How does a binder cover a greasy patch without stranding the charges around it? That is the problem at this site on a DUF2004 domain-containing protein from the Terrabacteria group, where nonpolar helix residues sit among acidic side chains and a lysine. The binder is a nanobody. All structures and binding outcomes here are computed, not measured.

Target sequence: MSLLNECIEALGDNANVLSNSDTELIFSAFEDAFPITKWARIDWDKIDEKIKFDSSSDILSYLRDRFSPEDLDKHFYILWDNASLPTIKVKLEQILNAIDDVTAVSFDTWIFSPELGYVIEFYHEGEITIGIVSNSM

Starting nanobody: QVQLQESGGGLVQAGGSLRLSCTTSGFTSGVALLSWFRQAPGEEREFVGRILVGIGIIRYADSVKGRFTISRDNAKNTFYLQMNSLKTEDTAVYYCAAVSYSSVGAYWGQGTQVTVSS

Predicted structure:
């Protein structure tokens, strides 16, 4: 009974657990968009568009107000700070419905969309930050 | 049916240039990211460069930065790797790998040989 298995069950039928090689590929793409410090945290000084939150309930409220049903059906990647854990590709709506199980798996969690240039960082000291990157207007 | 095909490899003298192509087909949701890798005999596969298609971010390995350029032609469903100032150590089989917005994992091409002679 692992926290990862509980997370996968909470996410539901459409959670896709990536292979090691696909996990490495996605994590590298994540780092291309959001540079990571040596302390396993996004280097927020390099990210111009960011929003900080104090709690999971605050960010869930914000995301559900901001994202359309179409956006909630888009696939995001769940990334953890532990290299032994796989990446999971799953719809944003399923992640939000299971956010407590998702963030319980490891110390730090990132929810990443290469399509939207979007990340949510759940830092182990309680800081929650949205980052957005774009190459054009 | 998803397919990736590299082309444009060959023999070139050091200091020369070569352009590789990666033609994508069957990606109905579109390509989310495309990576170039290379592998020399007896060595591990090495990252060369990547484009995050939707947001336009491109990253290169330090060993090729300033010499190689990734571009694309949307009308032809083709990504390019322009390789300038080639060195003998660039000799390898070059692969492209693509992830779509809807796919679970990456799709890989069969590779194209690049040989740089001194």
């Amino acid at each position: 009974m692992s926290l990862l298995n509980e997370c996968i069950e909470a996410l539901g039928d459409n959670a896709n657990v990536l292979s090691n090689s696909d996990t490495e590929l996605i994590f590298s793409a994540f780092e291309d968009a959001f540079p990571i410090t040596k302390w396993a945290r996004i280097d927020w000084d390099k990210i111009d568009e960011k929003i900080k939150f104090d709690s999971s309930s605050d960010i869930l409220s914000y995301l559900r107000d901001r994202f359309s049903p179409e956006d909630l059906d888009k696939h995001f990647y769940i990334l953890w700070d532990n290299a032994s854990l796989p990446t999971i590709k799953v719809k944003l709506e399923q992640i939000l419905n299971a956010i407590d199980d998702v963030t319980a798996v490891s110390f730090d969690t990132w929810i990443f969309s290469p399509e939207l240039g979007y990340v949510i960082e759940f830092y182990h000291e309680g800081e929650i930050t949205i980052g957005i990157v774009s190459n054009s207007m | 049916q998803v397919q990736l095909q590299e082309s444009g490899g060959g023999l070139v003298q050091a200091g020369g240039s070569l352009r590789l192509s990666c033609t994508t087909s069957g990606f109905t949701s579109g390509v989310a990211l495309l990576s170039w890798f290379r592998q020399a005999p007896g060595e591990e596969r090495e990252f060369v460069g990547r484009i995050l298609v939707g947001i336009g971010i491109i990253r290169y390995a330090d060993s090729v930065k300033g010499r190689f350029t990734i571009s694309r032609d949307n009308a032809k469903n083709t990504f390019y790797l322009q390789m300038n100032s080639l060195k003998t150590e660039d000799t390898a089989v070059y692969y492209c790998a693509a992830v779509s917005y809807s796919s679970v994992g990456a799709y890989w091409g069969q590779g194209t040989q690049v040989t740089v002679s001194s």

Numbering runs sequentially along each chain, without an antibody scheme. Edited residues belong to the binder's three binding loops, CDR1 to CDR3, and the partners they touch belong to the target. Each mutant is built on and compared with the current lead, initially the starting nanobody.

Q: Glycine 30 (CDR1) has no steady contact, while tyrosine 101 (CDR3) packs against target Glu115 and bonds through its backbone to Lys89. Does changing glycine 30 to serine and tyrosine 101 to serine damage binding?

A: It doesn't; predicted binding improves, and this becomes the current lead. Ser101 keeps the backbone bond and hydrogen-bonds to Glu115, which Ser30 grazes. A small hydroxyl may suit that carboxylate, though neither edit is tested alone.

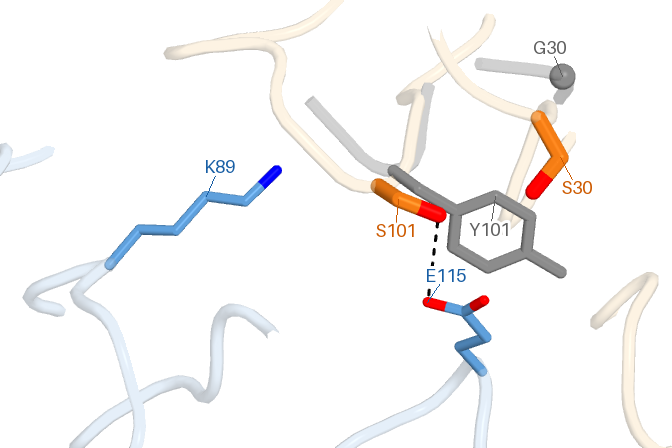
Glycine 30 to serine and tyrosine 101 to serine, with old side chains gray, new ones orange, and target Lys89 and Glu115 blue. Dashes in these pictures mark polar contacts in a single prediction; only those that persist from model to model count as bonds in the text.

Q: Leucine 33 (CDR1) rests on target Leu25, and glycine 54 (CDR2) grazes Glu115. Does changing leucine 33 to isoleucine and glycine 54 to asparagine raise, lower or preserve binding?

A: It raises predicted binding, and both edits carry forward. Ile33 additionally reaches Pro114, while Asn54 lies against Glu115 and hydrogen-bonds to its backbone. Together they may secure this target loop.

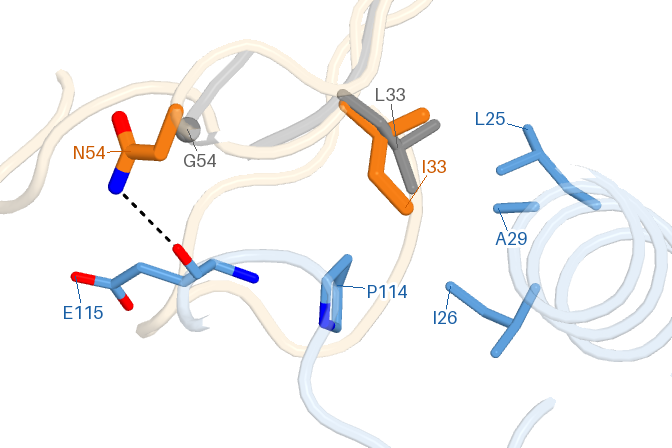
Leucine 33 to isoleucine and glycine 54 to asparagine, with target Leu25, Pro114 and Glu115.

Q: Isoleucine 33 touches target Leu25 and Pro114, and the backbone of alanine 106 (CDR3) bonds to Asp22. With isoleucine 33 to valine and alanine 106 to leucine, is the complex more or less stable?

A: Far less stable, as modelled. Val33 trades Leu25 for Ala29, and Leu106 meets Asp22 and Leu25 without the hydrogen bond. Binder Ser101 also loses its Lys89 bond, suggesting disturbed CDR3 anchoring.

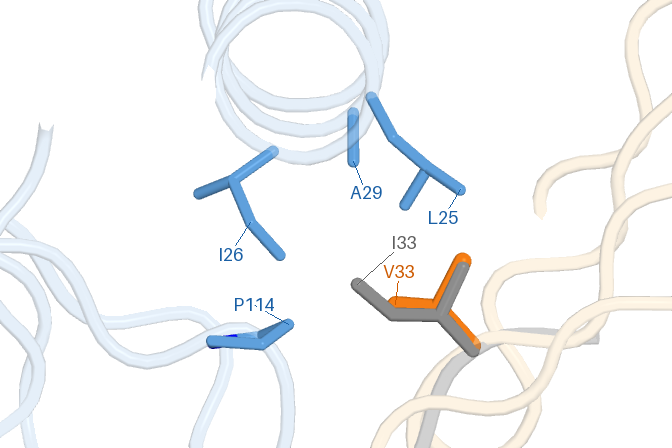
Isoleucine 33 to valine, with target Leu25, Ala29 and Pro114.

Q: Valine 99 (CDR3) skims target Leu25, Ile26, Tyr77 and Lys89, while serine 101 bonds to Lys89 and Glu115. Are valine 99 to leucine and serine 101 to arginine worth keeping?

A: No, predicted binding declines sharply. Leu99 packs against Tyr77, and Arg101 keeps the Lys89 bond and forms a salt bridge with Glu115. These contacts don't explain the loss.

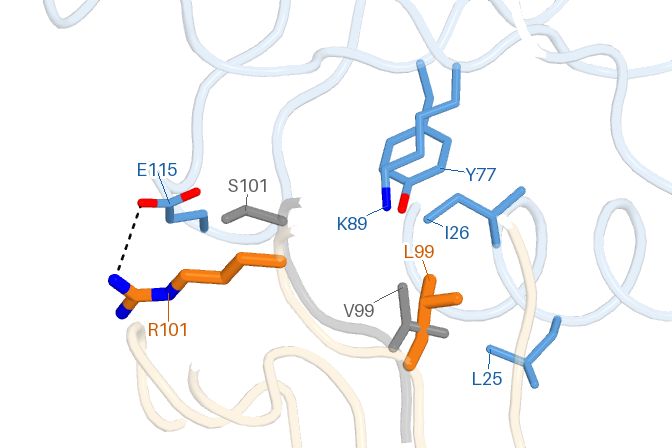
Valine 99 to leucine and serine 101 to arginine, with target Tyr77, Lys89 and Glu115.

Q: In CDR2, arginine 50 lies on target Ser28 and Ala29 and salt-bridges Asp32, while isoleucine 57 covers Asp32 and Ala33. Do arginine 50 to isoleucine and isoleucine 57 to arginine reduce the binder's hold?

A: Yes, the predicted hold is reduced. Ile50 touches the same residues without pairing charges, and Arg57 bonds to the Ala33 backbone. The relocated arginine apparently cannot replace the lost bridge.

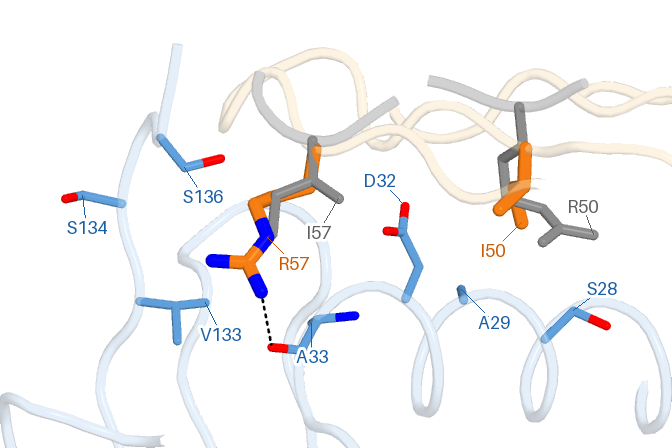
Arginine 50 to isoleucine and isoleucine 57 to arginine, with target Ser28, Asp32 and Ala33.

Q: In CDR3, serines 100 and 101 make backbone bonds to target Lys89, and the latter also bonds to Glu115. Say we change serine 100 to threonine and serine 101 to arginine. Gain, loss or no real change?

A: No real change is predicted, so the current lead stays. Both backbone bonds persist, and the salt bridge from Arg101 to Glu115 brings no evident advantage.

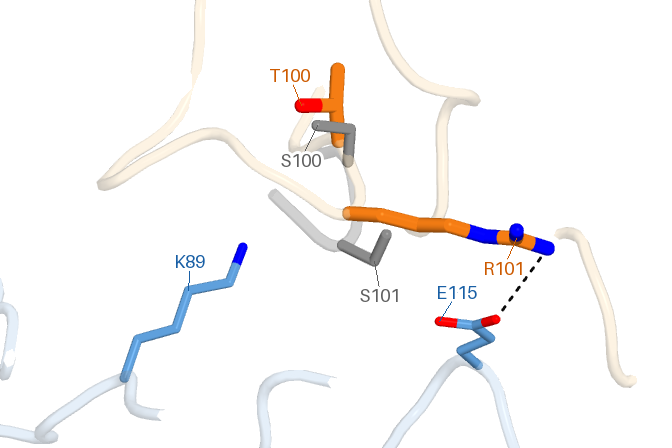
Serine 100 to threonine and serine 101 to arginine, with target Lys89 and Glu115.

Q: Isoleucine 33 contacts target Leu25 and Pro114, and serine 100 bonds to Lys89. Assess whether isoleucine 33 to phenylalanine with serine 100 to aspartate damages binding.

A: It does; computed binding suffers. Phe33 adds Ile26 and Ala29 and Asp100 keeps the backbone bond, but binder Ile57 loses its helix packing. The ring may be too bulky, or the new charge unwelcome.

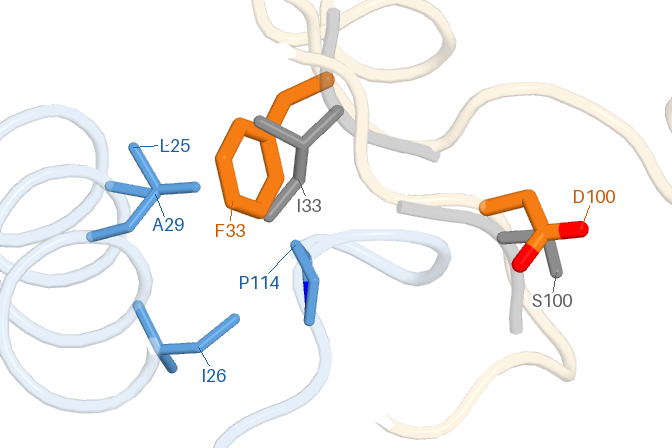
Isoleucine 33 to phenylalanine and serine 100 to aspartate, with target Leu25, Ile26, Ala29 and Pro114.

Q: Arginine 50 pairs with target Asp32, and isoleucine 57 covers Asp32 and Ala33. Do arginine 50 to lysine and isoleucine 57 to proline raise, lower or preserve binding?

A: They greatly lower predicted binding. Lys50 keeps the salt bridge and hydrogen-bonds to Ser28, but Pro57 only brushes Asp32 and Met137. Keeping the charge seems insufficient here, perhaps because proline distorts CDR2.

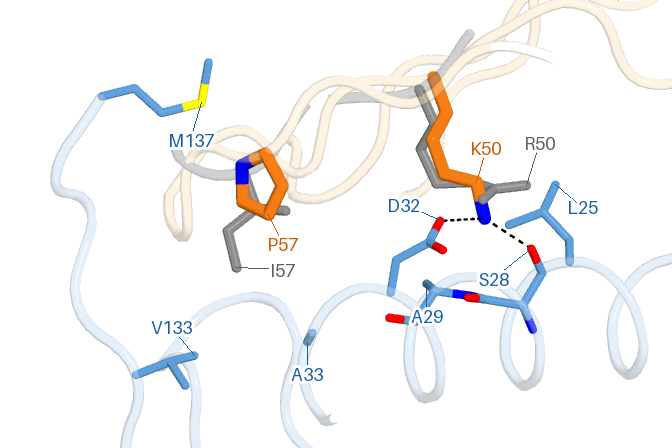
Arginine 50 to lysine and isoleucine 57 to proline, with target Ser28, Asp32 and Met137.

Q: Asparagine 54 bonds to the backbone of target Glu115, and valine 99 makes only glancing contacts. With asparagine 54 to histidine and valine 99 to phenylalanine, is the complex more or less stable?

A: About equally stable in the prediction, and neither edit is kept. His54 touches Glu115 without the bond, while Phe99 presses on Asp22, Leu25 and Ile26. Added packing may offset the lost bond, or both may matter little.

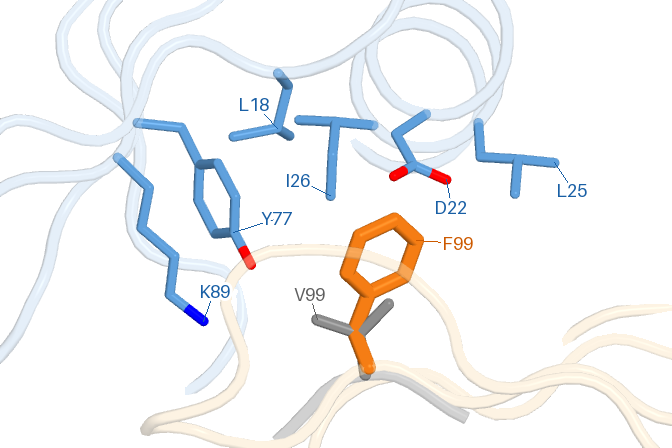
Valine 99 to phenylalanine, with target Asp22, Leu25 and Ile26.

Q: Arginine 59 (CDR2) salt-bridges target Asp32, and serine 101 bonds to Lys89 and Glu115. Are arginine 59 to lysine and serine 101 to alanine worth adopting?

A: Not especially; predicted binding barely changes. Lys59 touches Asp32 without a bridge, and Ala101 keeps only the backbone bond to Lys89. Both lost side-chain interactions appear dispensable.

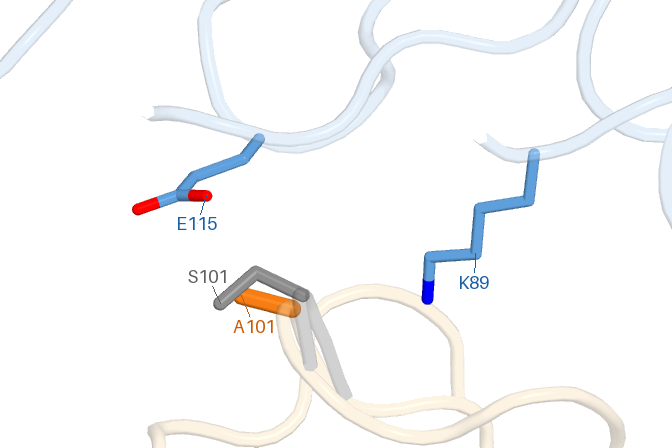
Serine 101 to alanine, with target Lys89 and Glu115.

Q: Serine 101 bonds to target Lys89 and Glu115, while neighboring serine 102 grazes Lys89. Do serine 101 to arginine and serine 102 to arginine loosen the hold?

A: Yes, the modelled hold weakens. Arg101 bridges to Glu115, Arg102 merely brushes Lys89, and binder Ile33 loses Leu25. Two added positive charges near the target's lysine may be unfavorable.

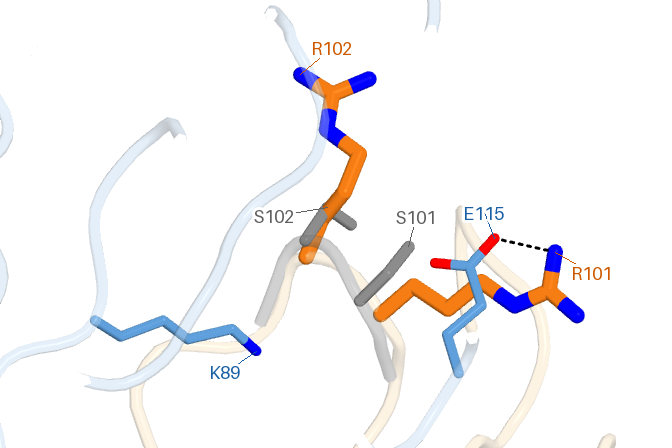
Serine 101 to arginine and serine 102 to arginine, with target Lys89 and Glu115.

Q: Isoleucine 55 (CDR2) sits on target Gly117, and the backbone of serine 103 (CDR3) bonds to Lys89. Say we change isoleucine 55 to valine and serine 103 to proline. Gain, loss or no real change?

A: A large predicted loss. Val55 packs against Val133 instead, Pro103 has no steady contact, and several helix contacts elsewhere vanish. Proline's constrained backbone plausibly disrupts the Lys89 anchor, though the valine may contribute.

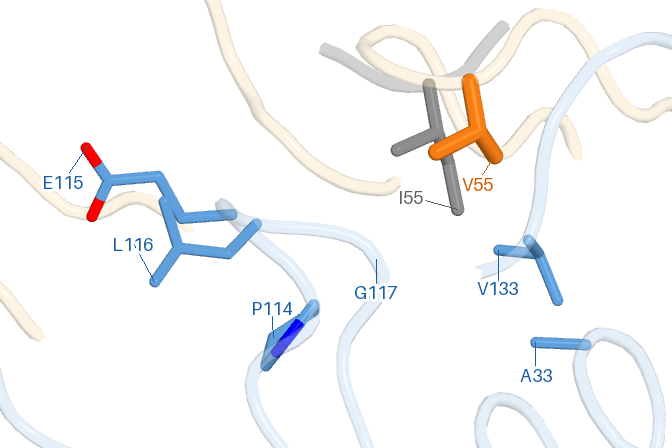
Isoleucine 55 to valine, with target Gly117 and Val133.

Q: Isoleucine 33 touches target Leu25 and Pro114, and asparagine 54 bonds to Glu115. Does isoleucine 33 to leucine with asparagine 54 to glutamine damage binding?

A: It doesn't; predicted binding is stable, and the current lead stands. Leu33 meets Ala29 and Pro114, and Gln54 touches Glu115 without bonding. A new hydrogen bond from binder Ser30 to Glu115 may compensate.

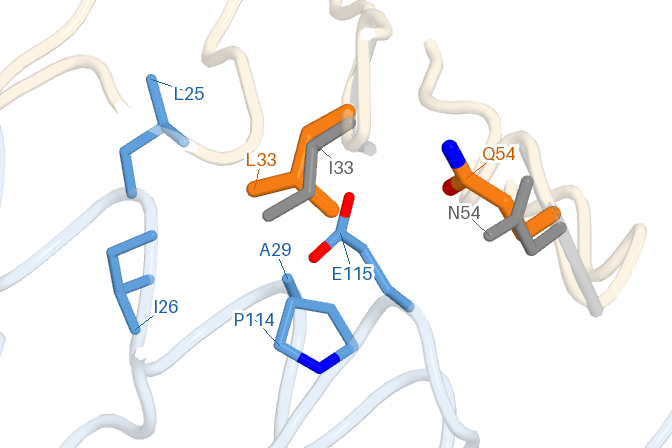
Isoleucine 33 to leucine and asparagine 54 to glutamine, with target Ala29, Pro114 and Glu115.

Q: Alanine 32 (CDR1) rests against target Glu115, and isoleucine 57 against target Asp32 and Ala33. Indicate whether alanine 32 to isoleucine with isoleucine 57 to valine raises, lowers or preserves binding.

A: It raises computed binding, making this the current lead. Ile32 still meets Glu115, Val57 keeps only Asp32, and binder Arg50 gains a hydrogen bond to Ser28. Redistributed bulk may seat the loops better, but neither edit can claim sole credit.

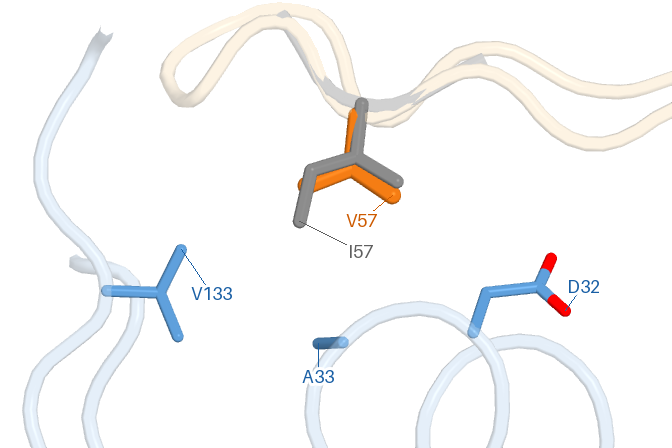
Isoleucine 57 to valine, with target Asp32 and Ala33.

Q: Arginine 59 pairs with target Asp32, and serine 100 bonds to Lys89. With arginine 59 to glycine and serine 100 to threonine, is the complex more or less stable?

A: About equally stable, as computed, so neither carries forward. Gly59 scarcely reaches Asp32, Thr100 retains the backbone bond, and binder Ser101 loses its Glu115 bond. The Arg59 bridge again looks optional.

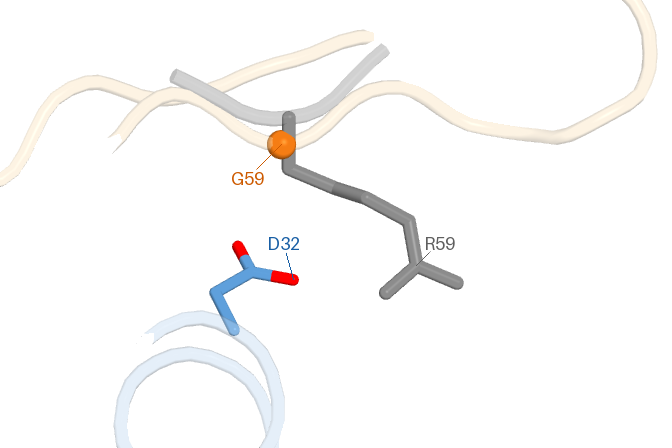
Arginine 59 to glycine, with target Asp32.

Q: Isoleucine 32 leans on target Glu115, and serine 100 bonds to Lys89. Are isoleucine 32 to lysine and serine 100 to tyrosine worth keeping?

A: No, predicted binding falls steeply, and the binder shifts position. Lys32 only grazes Glu115 despite their opposite charges, and Tyr100 makes no steady contact. Either side chain may fit poorly in the original arrangement.

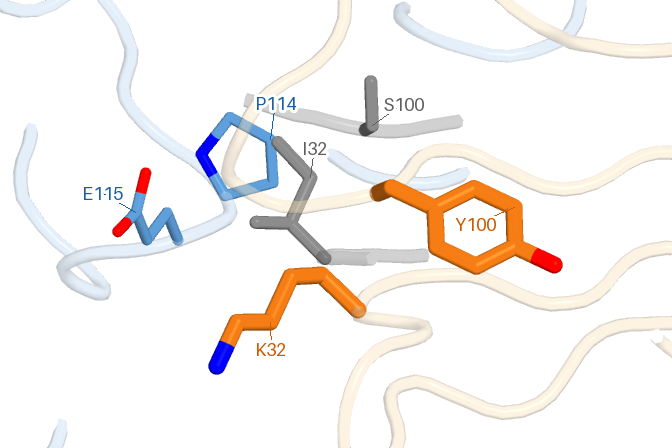
Isoleucine 32 to lysine and serine 100 to tyrosine, with target Pro114 and Glu115.

Q: Valine 99 skims target Leu25, Tyr77 and Lys89, and serine 102 brushes His75 and Lys89. Do valine 99 to isoleucine and serine 102 to aspartate reduce the hold?

A: No, the predicted hold is essentially unaffected, and the current lead remains. Ile99 packs against Leu25 and Asp102 hydrogen-bonds to His75, but binder Arg50 loses its Ser28 bond, possibly cancelling any benefit.

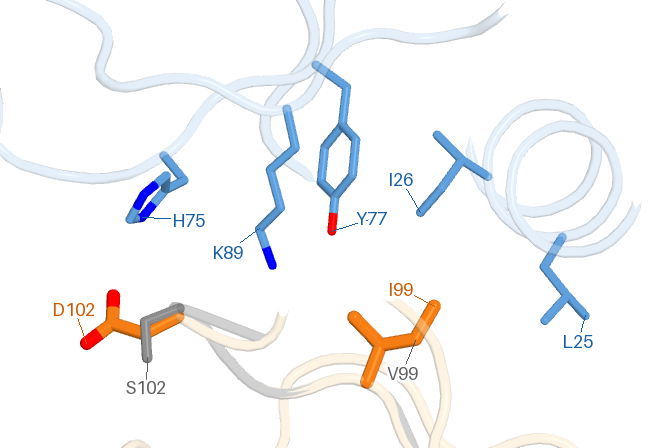
Valine 99 to isoleucine and serine 102 to aspartate, with target Leu25 and His75.

Q: Isoleucine 32 touches target Glu115, and leucine 52 (CDR2) covers Ala29 and Ala33. Say we change isoleucine 32 to asparagine and leucine 52 to isoleucine. Gain, loss or no real change?

A: No real change is expected, and neither edit is kept. Both residues retain their partners and add Pro114, while binder Asn54 loses its packing against Glu115, perhaps an even trade.

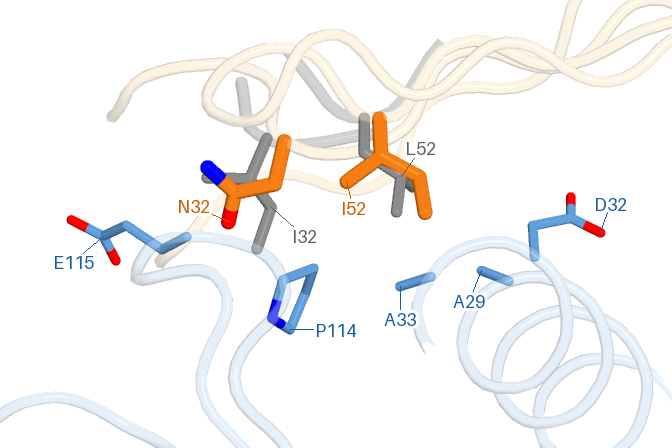
Isoleucine 32 to asparagine and leucine 52 to isoleucine, with target Ala29, Ala33, Pro114 and Glu115.

The best design overall, predicted to bind far better than the start, carries the new residues Ser30, Ile32, Ile33, Asn54, Val57 and Ser101.

Final nanobody: QVQLQESGGGLVQAGGSLRLSCTTSGFTSSVIILSWFRQAPGEEREFVGRILVNIGVIRYADSVKGRFTISRDNAKNTFYLQMNSLKTEDTAVYYCAAVSSSSVGAYWGQGTQVTVSS

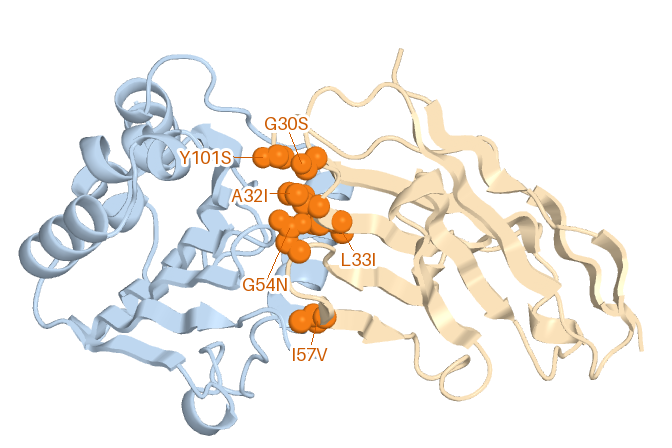
The final complex, target pale blue and binder pale orange, with side chains that differ from the start as orange spheres.

The predictions favor a binder that anchors CDR3 through its backbone, with positions 100, 101 and 103 bonding to target Lys89 and position 106 to target Asp22. Small side chains suit these positions. They also favor moderate aliphatic side chains at binder positions 33, 52, 55 and 57, covering the target helix, Pro114, Gly117 and Val133, while framework Phe37 helps cover target Leu25. Binder Arg50 is the preferred partner for target Asp32, whereas position 59 is forgiving. Around target Glu115, neutral residues at 32, 54 and 101 serve well, and added positive charge shows no advantage.

The predictions disfavor mutants carrying proline at 57 or 103, aromatic rings at 33 or 100, leucine at 106, lysine at 32, or Arg101 alongside Leu99 or Arg102. Because every edit comes paired with another, these preferences are firmer for combinations than for single residues. Extra contacts alone do not reliably improve modelled binding.